The target is a CBM2 domain-containing protein from the Terrabacteria group, and its sequence here may represent a single domain: MAYTATSWSNGFTGDVTITNTGGAAVNGWALAFSFPNGQQVTNSWNAAVTQSGAAVTARNAGYNGTIAAGGTVSFGFQGTHGGTNQPPTGWALNGSPCTT

The site spans several strands and adjoining loops. The binder is an antibody Fv, which starts as: VH: EVQLVQSGAEVKKPGASVKVSCKASGYTFTYYYIHWVRQAPGQGLEWIGGIDPKLGTTIYRRKFQGRVTMTADTSTSTVYMELSSLRSEDTAVYYCARIHPNEPHYWGQGTLVTVSS VL: DVQVTQSPSSLSASVGDRVTITCRSSQSLYDGDGYNYLSWYLHKPGKAPQLLIYEVSNRASGVPDRFSGSGSGTDFTLTISSLQPEDFATYYCMQDYSSSITFGQGTKVEIK

Here is the predicted structure of the unmutated complex.
Amino acid sequence: MAYTATSWSNGFTGDVTITNTGGAAVNGWALAFSFPNGQQVTNSWNAAVTQSGAAVTARNAGYNGTIAAGGTVSFGFQGTHGGTNQPPTGWALNGSPCTT
Amino acid sequence: EVQLVQSGAEVKKPGASVKVSCKASGYTFTYYYIHWVRQAPGQGLEWIGGIDPKLGTTIYRRKFQGRVTMTADTSTSTVYMELSSLRSEDTAVYYCARIHPNEPHYWGQGTLVTVSS
Amino acid sequence: DVQVTQSPSSLSASVGDRVTITCRSSQSLYDGDGYNYLSWYLHKPGKAPQLLIYEVSNRASGVPDRFSGSGSGTDFTLTISSLQPEDFATYYCMQDYSSSITFGQGTKVEIK
């Protein structure tokens, strides 16, 4: 997966691209990750995003749940931060750690 | 302000194709899928498919697979939907829409496509 | 494809009436973590559809408190607690689950 953020004084957008490097299609995806700096997700697109403390789960929308072998999907979110906005850690797709 | 502005009404013969445009403004075009939904006279809303402008990835409702093509032009922030092999039952108002699991959602003004012999 | 079916197909009501519309999906819209992929739209002739409720019960910005949604899994309800003149319209439920978007057939709410 790949992550890019655009930050301003107390807010940011995050842009995530998931690539299926496996040999089989993924049908239904959930991407887990953790924010290190107290960031809070306030809005999202192309995914259903839930957050509990630092832990975040982004689940597919109804229209982008299948990722063909070698294929990609993207989603994004808007959030807040308290001045420090380091990238999330602990990325896992359907319970399996992600590579970048 | 977010706006989705569609091309004008079309009149087509059976067997022809139609290409409807949807120009987006007021947001980062590549962030959101654009979906196409139609409403035939006296009928409900029917989803046709959607496109991710960032990746060019499409998903089509099975009913339209093989007859619909969606494309995106990031340089003009415009999505296109082309429907081929038109039939009279394809007469409908076609909407482009920015739909996702959260809010807000935005819809174009609609494009009437009339298919008549 | 996940199908959603609304009941009733139409109804007649007076201003001030409580109106209830149901939506039933052919399979559960619940993701196992408390998220259900169901929304409600209002549609008037000559206008684009308007989002009322997302994720079962969340009112979209600007939607009055008289609109509420409830349900889980396969059975969902839109309630209008006191119908107003501007609420006479066609209402759609929409699912966004299982690799498709599907609308209910619509419920037309008419003046009695």

All structures and effects on binding are computed rather than measured, and may be mistaken. Numbering is sequential along each chain; binder residues are marked heavy or light, and unmarked residues are the target's.

Initially, heavy Y31 and heavy Y32 lie against W45, heavy Y33 and heavy H35 meet Y63, and heavy P101 rests on A47, A48 and A61. Light CDR1 faces R59, while light CDR3 hydrogen-bonds to the backbone of G62. Each candidate modifies the working design, the best so far, and is compared with it.

The first candidate carries light Y97→G, removing a ring from a position that only grazes G62. Predicted binding is stronger, and the swap is kept. Glycine makes equally little contact, but light Y35 gains hydrogen bonds to R59 and N60 as light D31 loses its salt bridge to R59. Removing the tyrosine may let neighbouring loops settle differently.

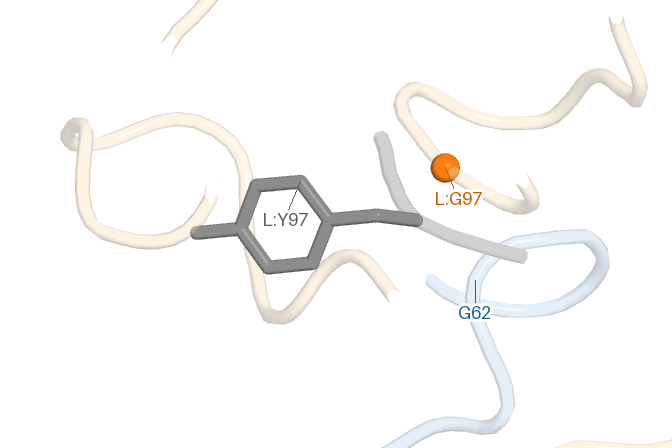
Light Y97→G is shown beside G62, with the old side chain gray, the new orange and the target blue. In every panel, a dashed line is a polar contact in that particular model; the text goes by what most predictions agree on, which may be fewer bonds.

Heavy Y32→F and light Y35→F remove hydroxyls from tyrosines that contact W45 and R59, respectively. The pair weakens predicted binding. Heavy F32 stays on W45, whereas light F35 moves to A48 and gives up the bonds to R59 and N60. Either hydroxyl could matter.

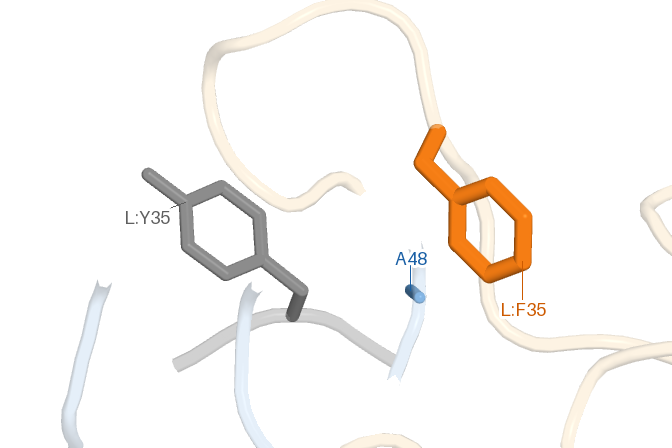
Light Y35→F appears near A48, with the old binder laid onto the new pose.

The next candidate combines heavy Y31→H, at W45 and N46, with heavy H35→M, at Y63. Predicted binding is weaker. Heavy H31 retains W45 but loses the backbone bond to N46, and heavy M35 finds no lasting partner, suggesting a looser hold on both patches.

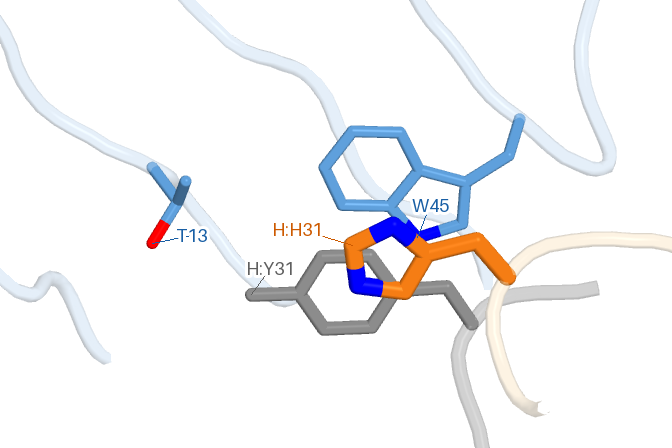
Heavy Y31→H is drawn with T13 and W45.

Heavy Y31→I changes the same neighbour of W45, while heavy P101→L replaces the ring on A47, A48 and A61. Predicted binding is far weaker, and the antibody cannot be placed reliably. Proline's compact, rigid shape may suit these alanines, although neither swap is isolated.

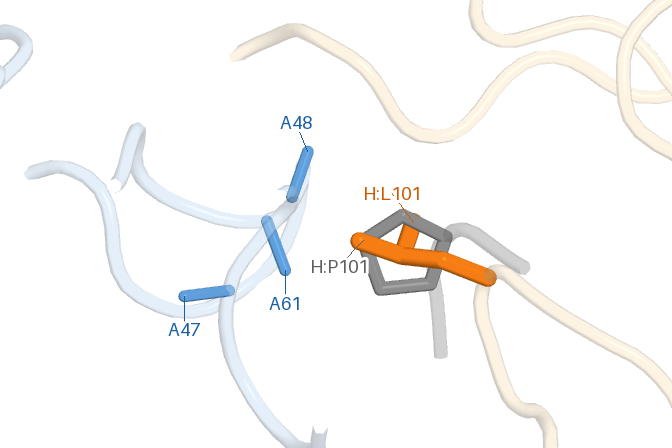
Heavy P101→L is shown with A47, A48 and A61.

Heavy Y32→F is then made alone, at the ring against W45. This gives weaker predicted binding. The W45 contact survives, but light Y35 loses its hydrogen bonds to R59 and N60. The hydroxyl may help orient the antibody indirectly; the local contacts do not explain its value.

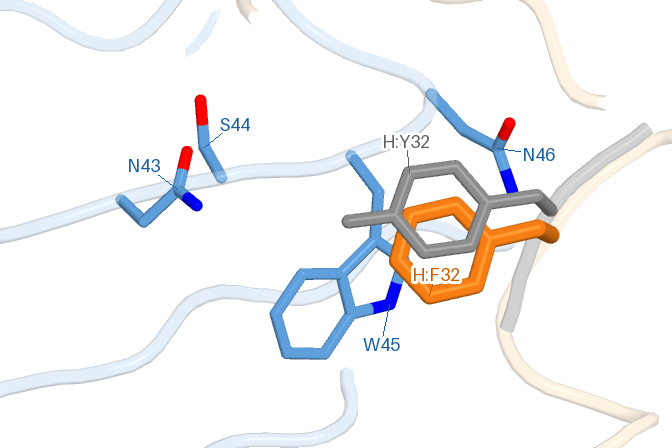
Heavy Y32→F appears with N43, S44, W45 and N46.

Light Y35→Q puts a flexible amide in place of the ring that touches and hydrogen-bonds to R59 and N60. Predicted binding becomes much weaker, with no dependable arrangement of the complex. Hydrogen-bonding capacity alone apparently cannot replace tyrosine's reach and flat surface.

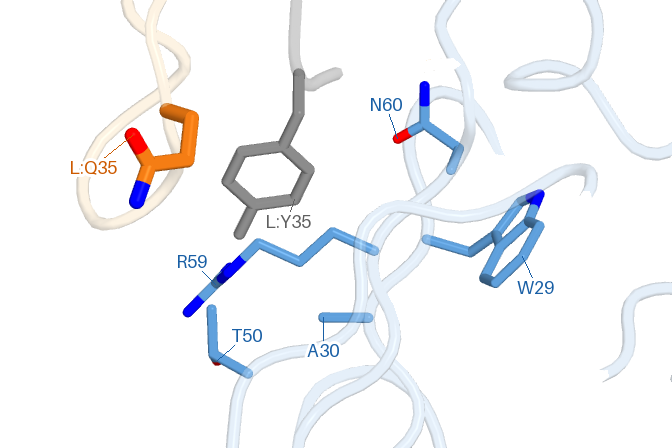
Light Y35→Q is laid onto the earlier design's pose, near T50, R59 and N60.

Light S98→A and light S100→R replace serines that only brush G62 and, for the latter, Y63. The candidate is predicted to bind more weakly. Light A98 remains peripheral, light R100 has no stable contact, and light Y35 loses its backbone bond to N60. An unpartnered arginine may disturb the loop, though the alanine could also contribute.

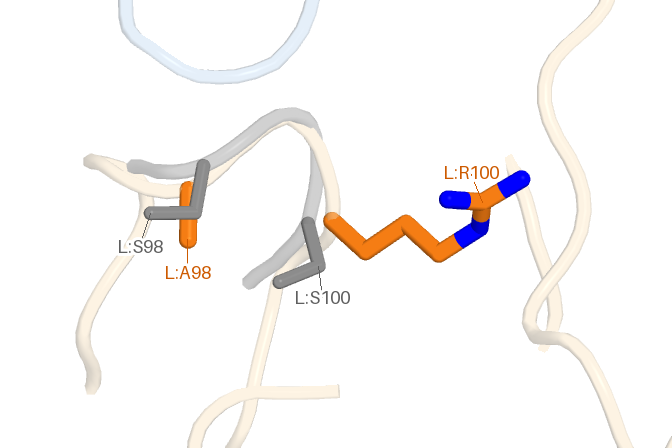
Light S98→A and light S100→R are shown, with no target residue near enough to draw.

Heavy Y32→V shortens a side chain on W45, and light D33→N neutralizes one at the fringe of N27 and G28. Together they make predicted binding far weaker. The pose is too uncertain to interpret, though loss of the aromatic ring is a plausible cause.

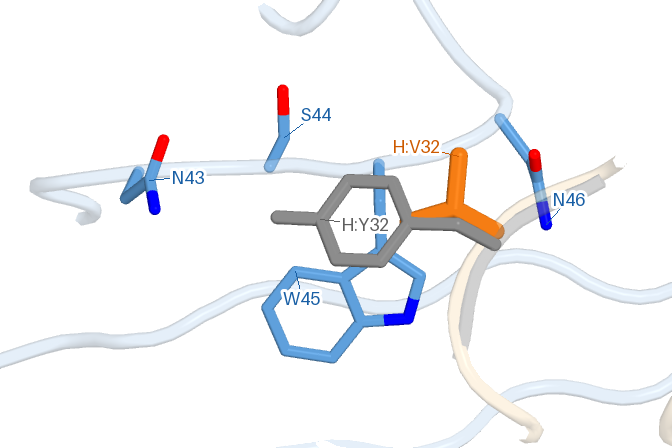
Heavy Y32→V is drawn alongside N43 through N46.

Light D33→S revisits that fringe position, together with light S99→G, where serine bonds to T66 and, through its backbone, G62. Weaker predicted binding follows. Light S33 now hydrogen-bonds to R59, but light Y35 ceases to, and light G99 keeps only the G62 bond. The losses, including T66, seem to outweigh the gains.

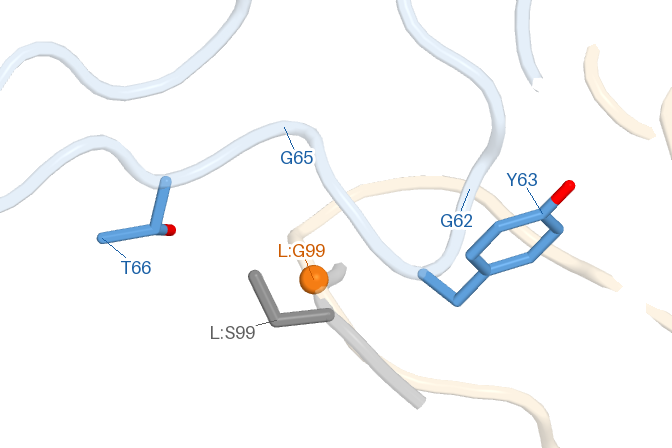
Light S99→G appears with G62, Y63, G65 and T66.

Another candidate pairs heavy H100→N, at a residue loosely touching S44 through N46 and Y63, with light S99→D, at the serine bonded to G62 and T66. Predicted binding is stronger, and both swaps enter the working design. Heavy N100 bonds to the backbones of S44 and N46 and lies against W45. Light D99 preserves the serine's bonds, fits against G65 and T66, and bonds to their backbones. Short polar side chains appear well matched to this exposed main chain, but the credit cannot be divided.

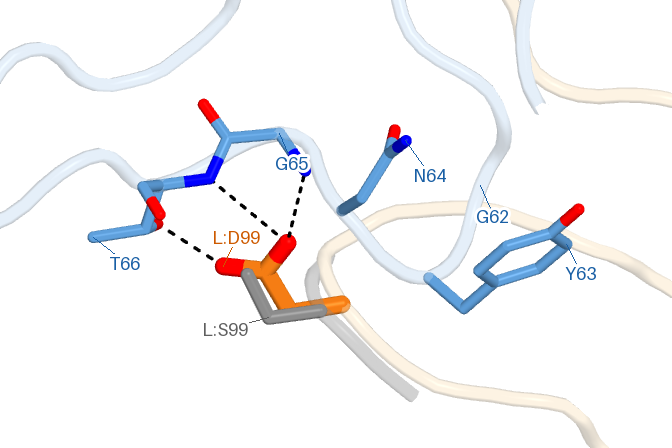
Light S99→D is shown along G62 through T66.

Light Y35→N replaces the ring on R59, while light D99→M replaces the carboxylate at G65 and T66. Predicted binding weakens sharply. Light N35 merely skims T50; light M99 touches N27 and G65 and keeps the G62 backbone bond, but loses the other hydrogen bonds. Both the missing ring and the missing polar group probably count.

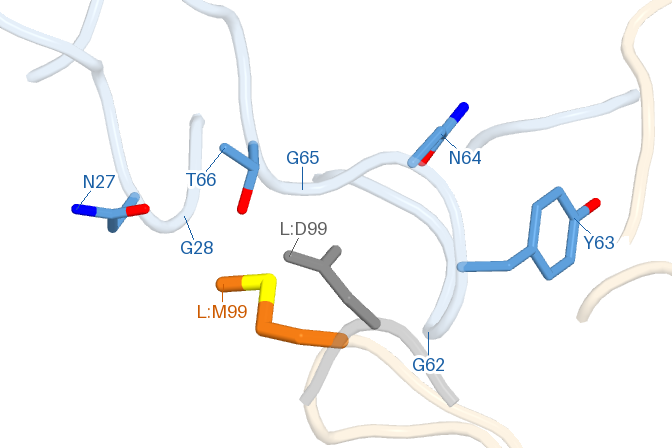
Light D99→M is drawn with N27, G28 and G62 through T66.

Heavy Y31→T and heavy P101→W alter the contacts with W45 and the alanine patch, respectively. The result is far weaker predicted binding. Heavy T31 nevertheless retains W45 and N46, and heavy W101 bonds to S44 and the A47 backbone, though it leaves A61. Tryptophan may be too bulky here, but the contacts hardly account for so large a drop.

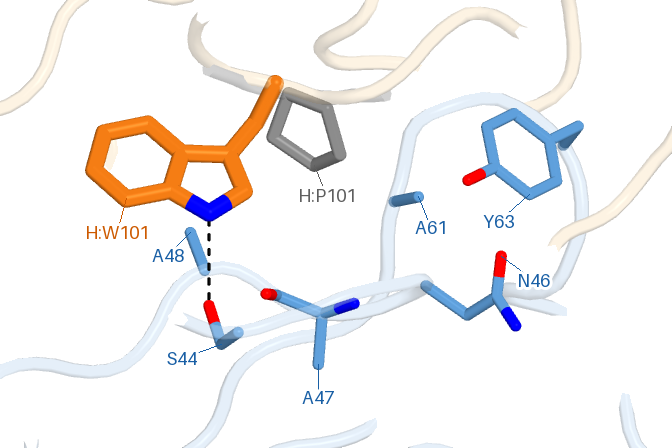
Heavy P101→W appears among S44, A47, A48 and A61.

Light G97→R adds a long, charged side chain where glycine scarcely meets G62. Predicted binding is essentially unchanged, and the working design keeps glycine. Arginine adds no contact, which suggests that the earlier gain here reflects losing tyrosine more than acquiring glycine.

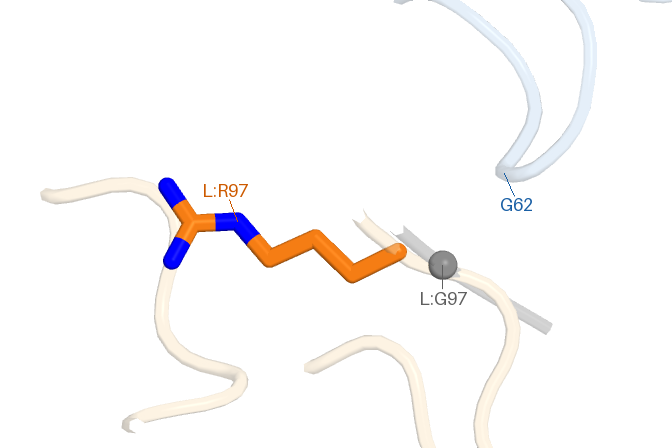
Light G97→R is shown beside G62.

Heavy Y32→L replaces a ring on W45, accompanied by light G97→T at the margin of G62. Predicted binding is much weaker. Both new residues keep those contacts, although light D99 no longer rests on G65. The contacts explain little, but leucine may be a poor substitute for an aromatic face against tryptophan.

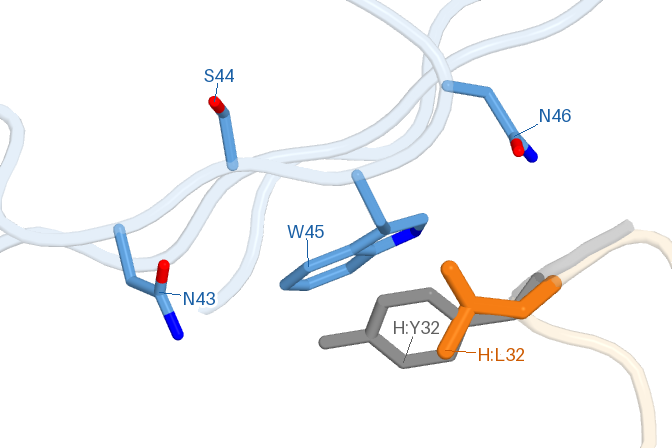
Heavy Y32→L is drawn with N43 through N46.

Heavy Y32→T and light Y35→D exchange the rings on W45 and R59 for small polar groups. Here predicted binding falls steeply. Heavy T32 still reaches W45, but light D35 forms no steady contact, even with the oppositely charged R59, and heavy N100 loses its S44 bond. Shape seems more important at these positions than polarity or charge.

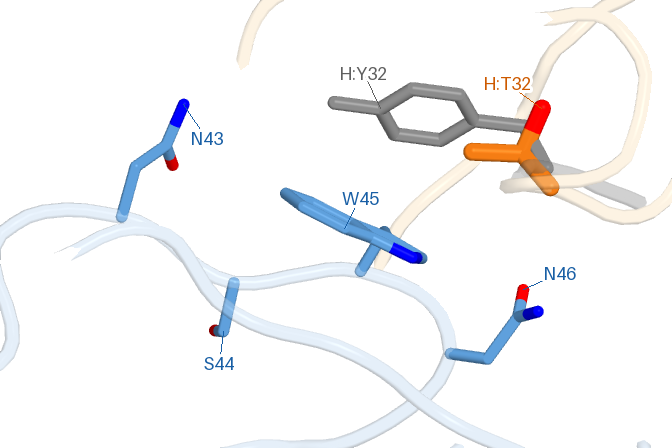
Heavy Y32→T appears next to N43 through N46.

Heavy Y31→R changes the residue at W45 and N46, and light D96→H changes one that touches G62 and bonds to its backbone. Predicted binding is far stronger, and both swaps are kept. Heavy R31 preserves the tyrosine's contacts, while light H96 bonds to the backbones of A61 and Y63. Light Y37 gains a bond to N60, although heavy K54 loses its salt bridge to D15. Arginine may form a cation–π interaction with W45, and histidine may fit the target loop better; their contributions remain unseparated.

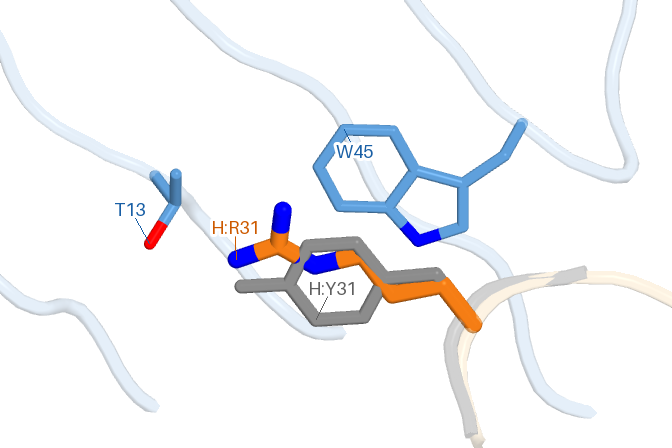
Heavy Y31→R is shown with T13 and W45.

This candidate is the best overall, with predicted binding far stronger than at the start and a confidently modelled interface. It carries heavy Y31→R, heavy H100→N, light D96→H, light Y97→G and light S99→D: VH: EVQLVQSGAEVKKPGASVKVSCKASGYTFTRYYIHWVRQAPGQGLEWIGGIDPKLGTTIYRRKFQGRVTMTADTSTSTVYMELSSLRSEDTAVYYCARINPNEPHYWGQGTLVTVSS VL: DVQVTQSPSSLSASVGDRVTITCRSSQSLYDGDGYNYLSWYLHKPGKAPQLLIYEVSNRASGVPDRFSGSGSGTDFTLTISSLQPEDFATYYCMQHGSDSITFGQGTKVEIK

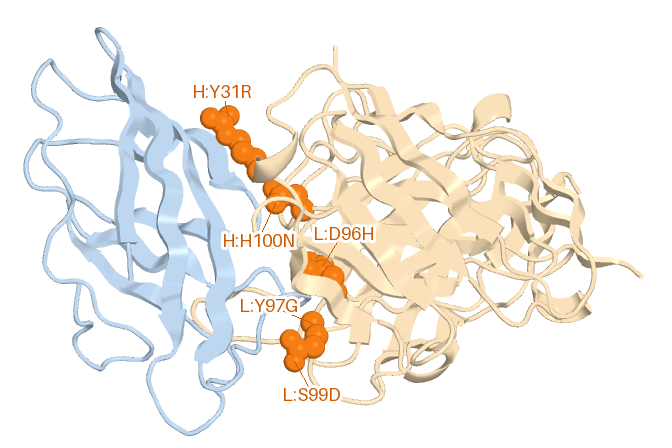
The final complex shows the target in pale blue and the binder in pale orange, with side chains that differ from the start as orange spheres.

The predictions favor a binder that covers W45 and Y63 while hydrogen-bonding to the backbone around them. Near W45, they favor tyrosine at heavy 32, with arginine at heavy 31 and asparagine at heavy 100. Along A61 through T66, they favor histidine at light 96 and aspartate at light 99, although these four new residues are supported only as parts of paired swaps. Heavy Y33 and heavy H35 remain against Y63, compact heavy P101 covers the alanines, and light Y35 and light Y37 supply rings around A48 and N60. Light 97 fares better with glycine or arginine than with tyrosine. The predictions argue against replacing the tyrosines at heavy 32 and light 35 and, less certainly, against enlarging heavy 101 or removing the polar side chain at light 99.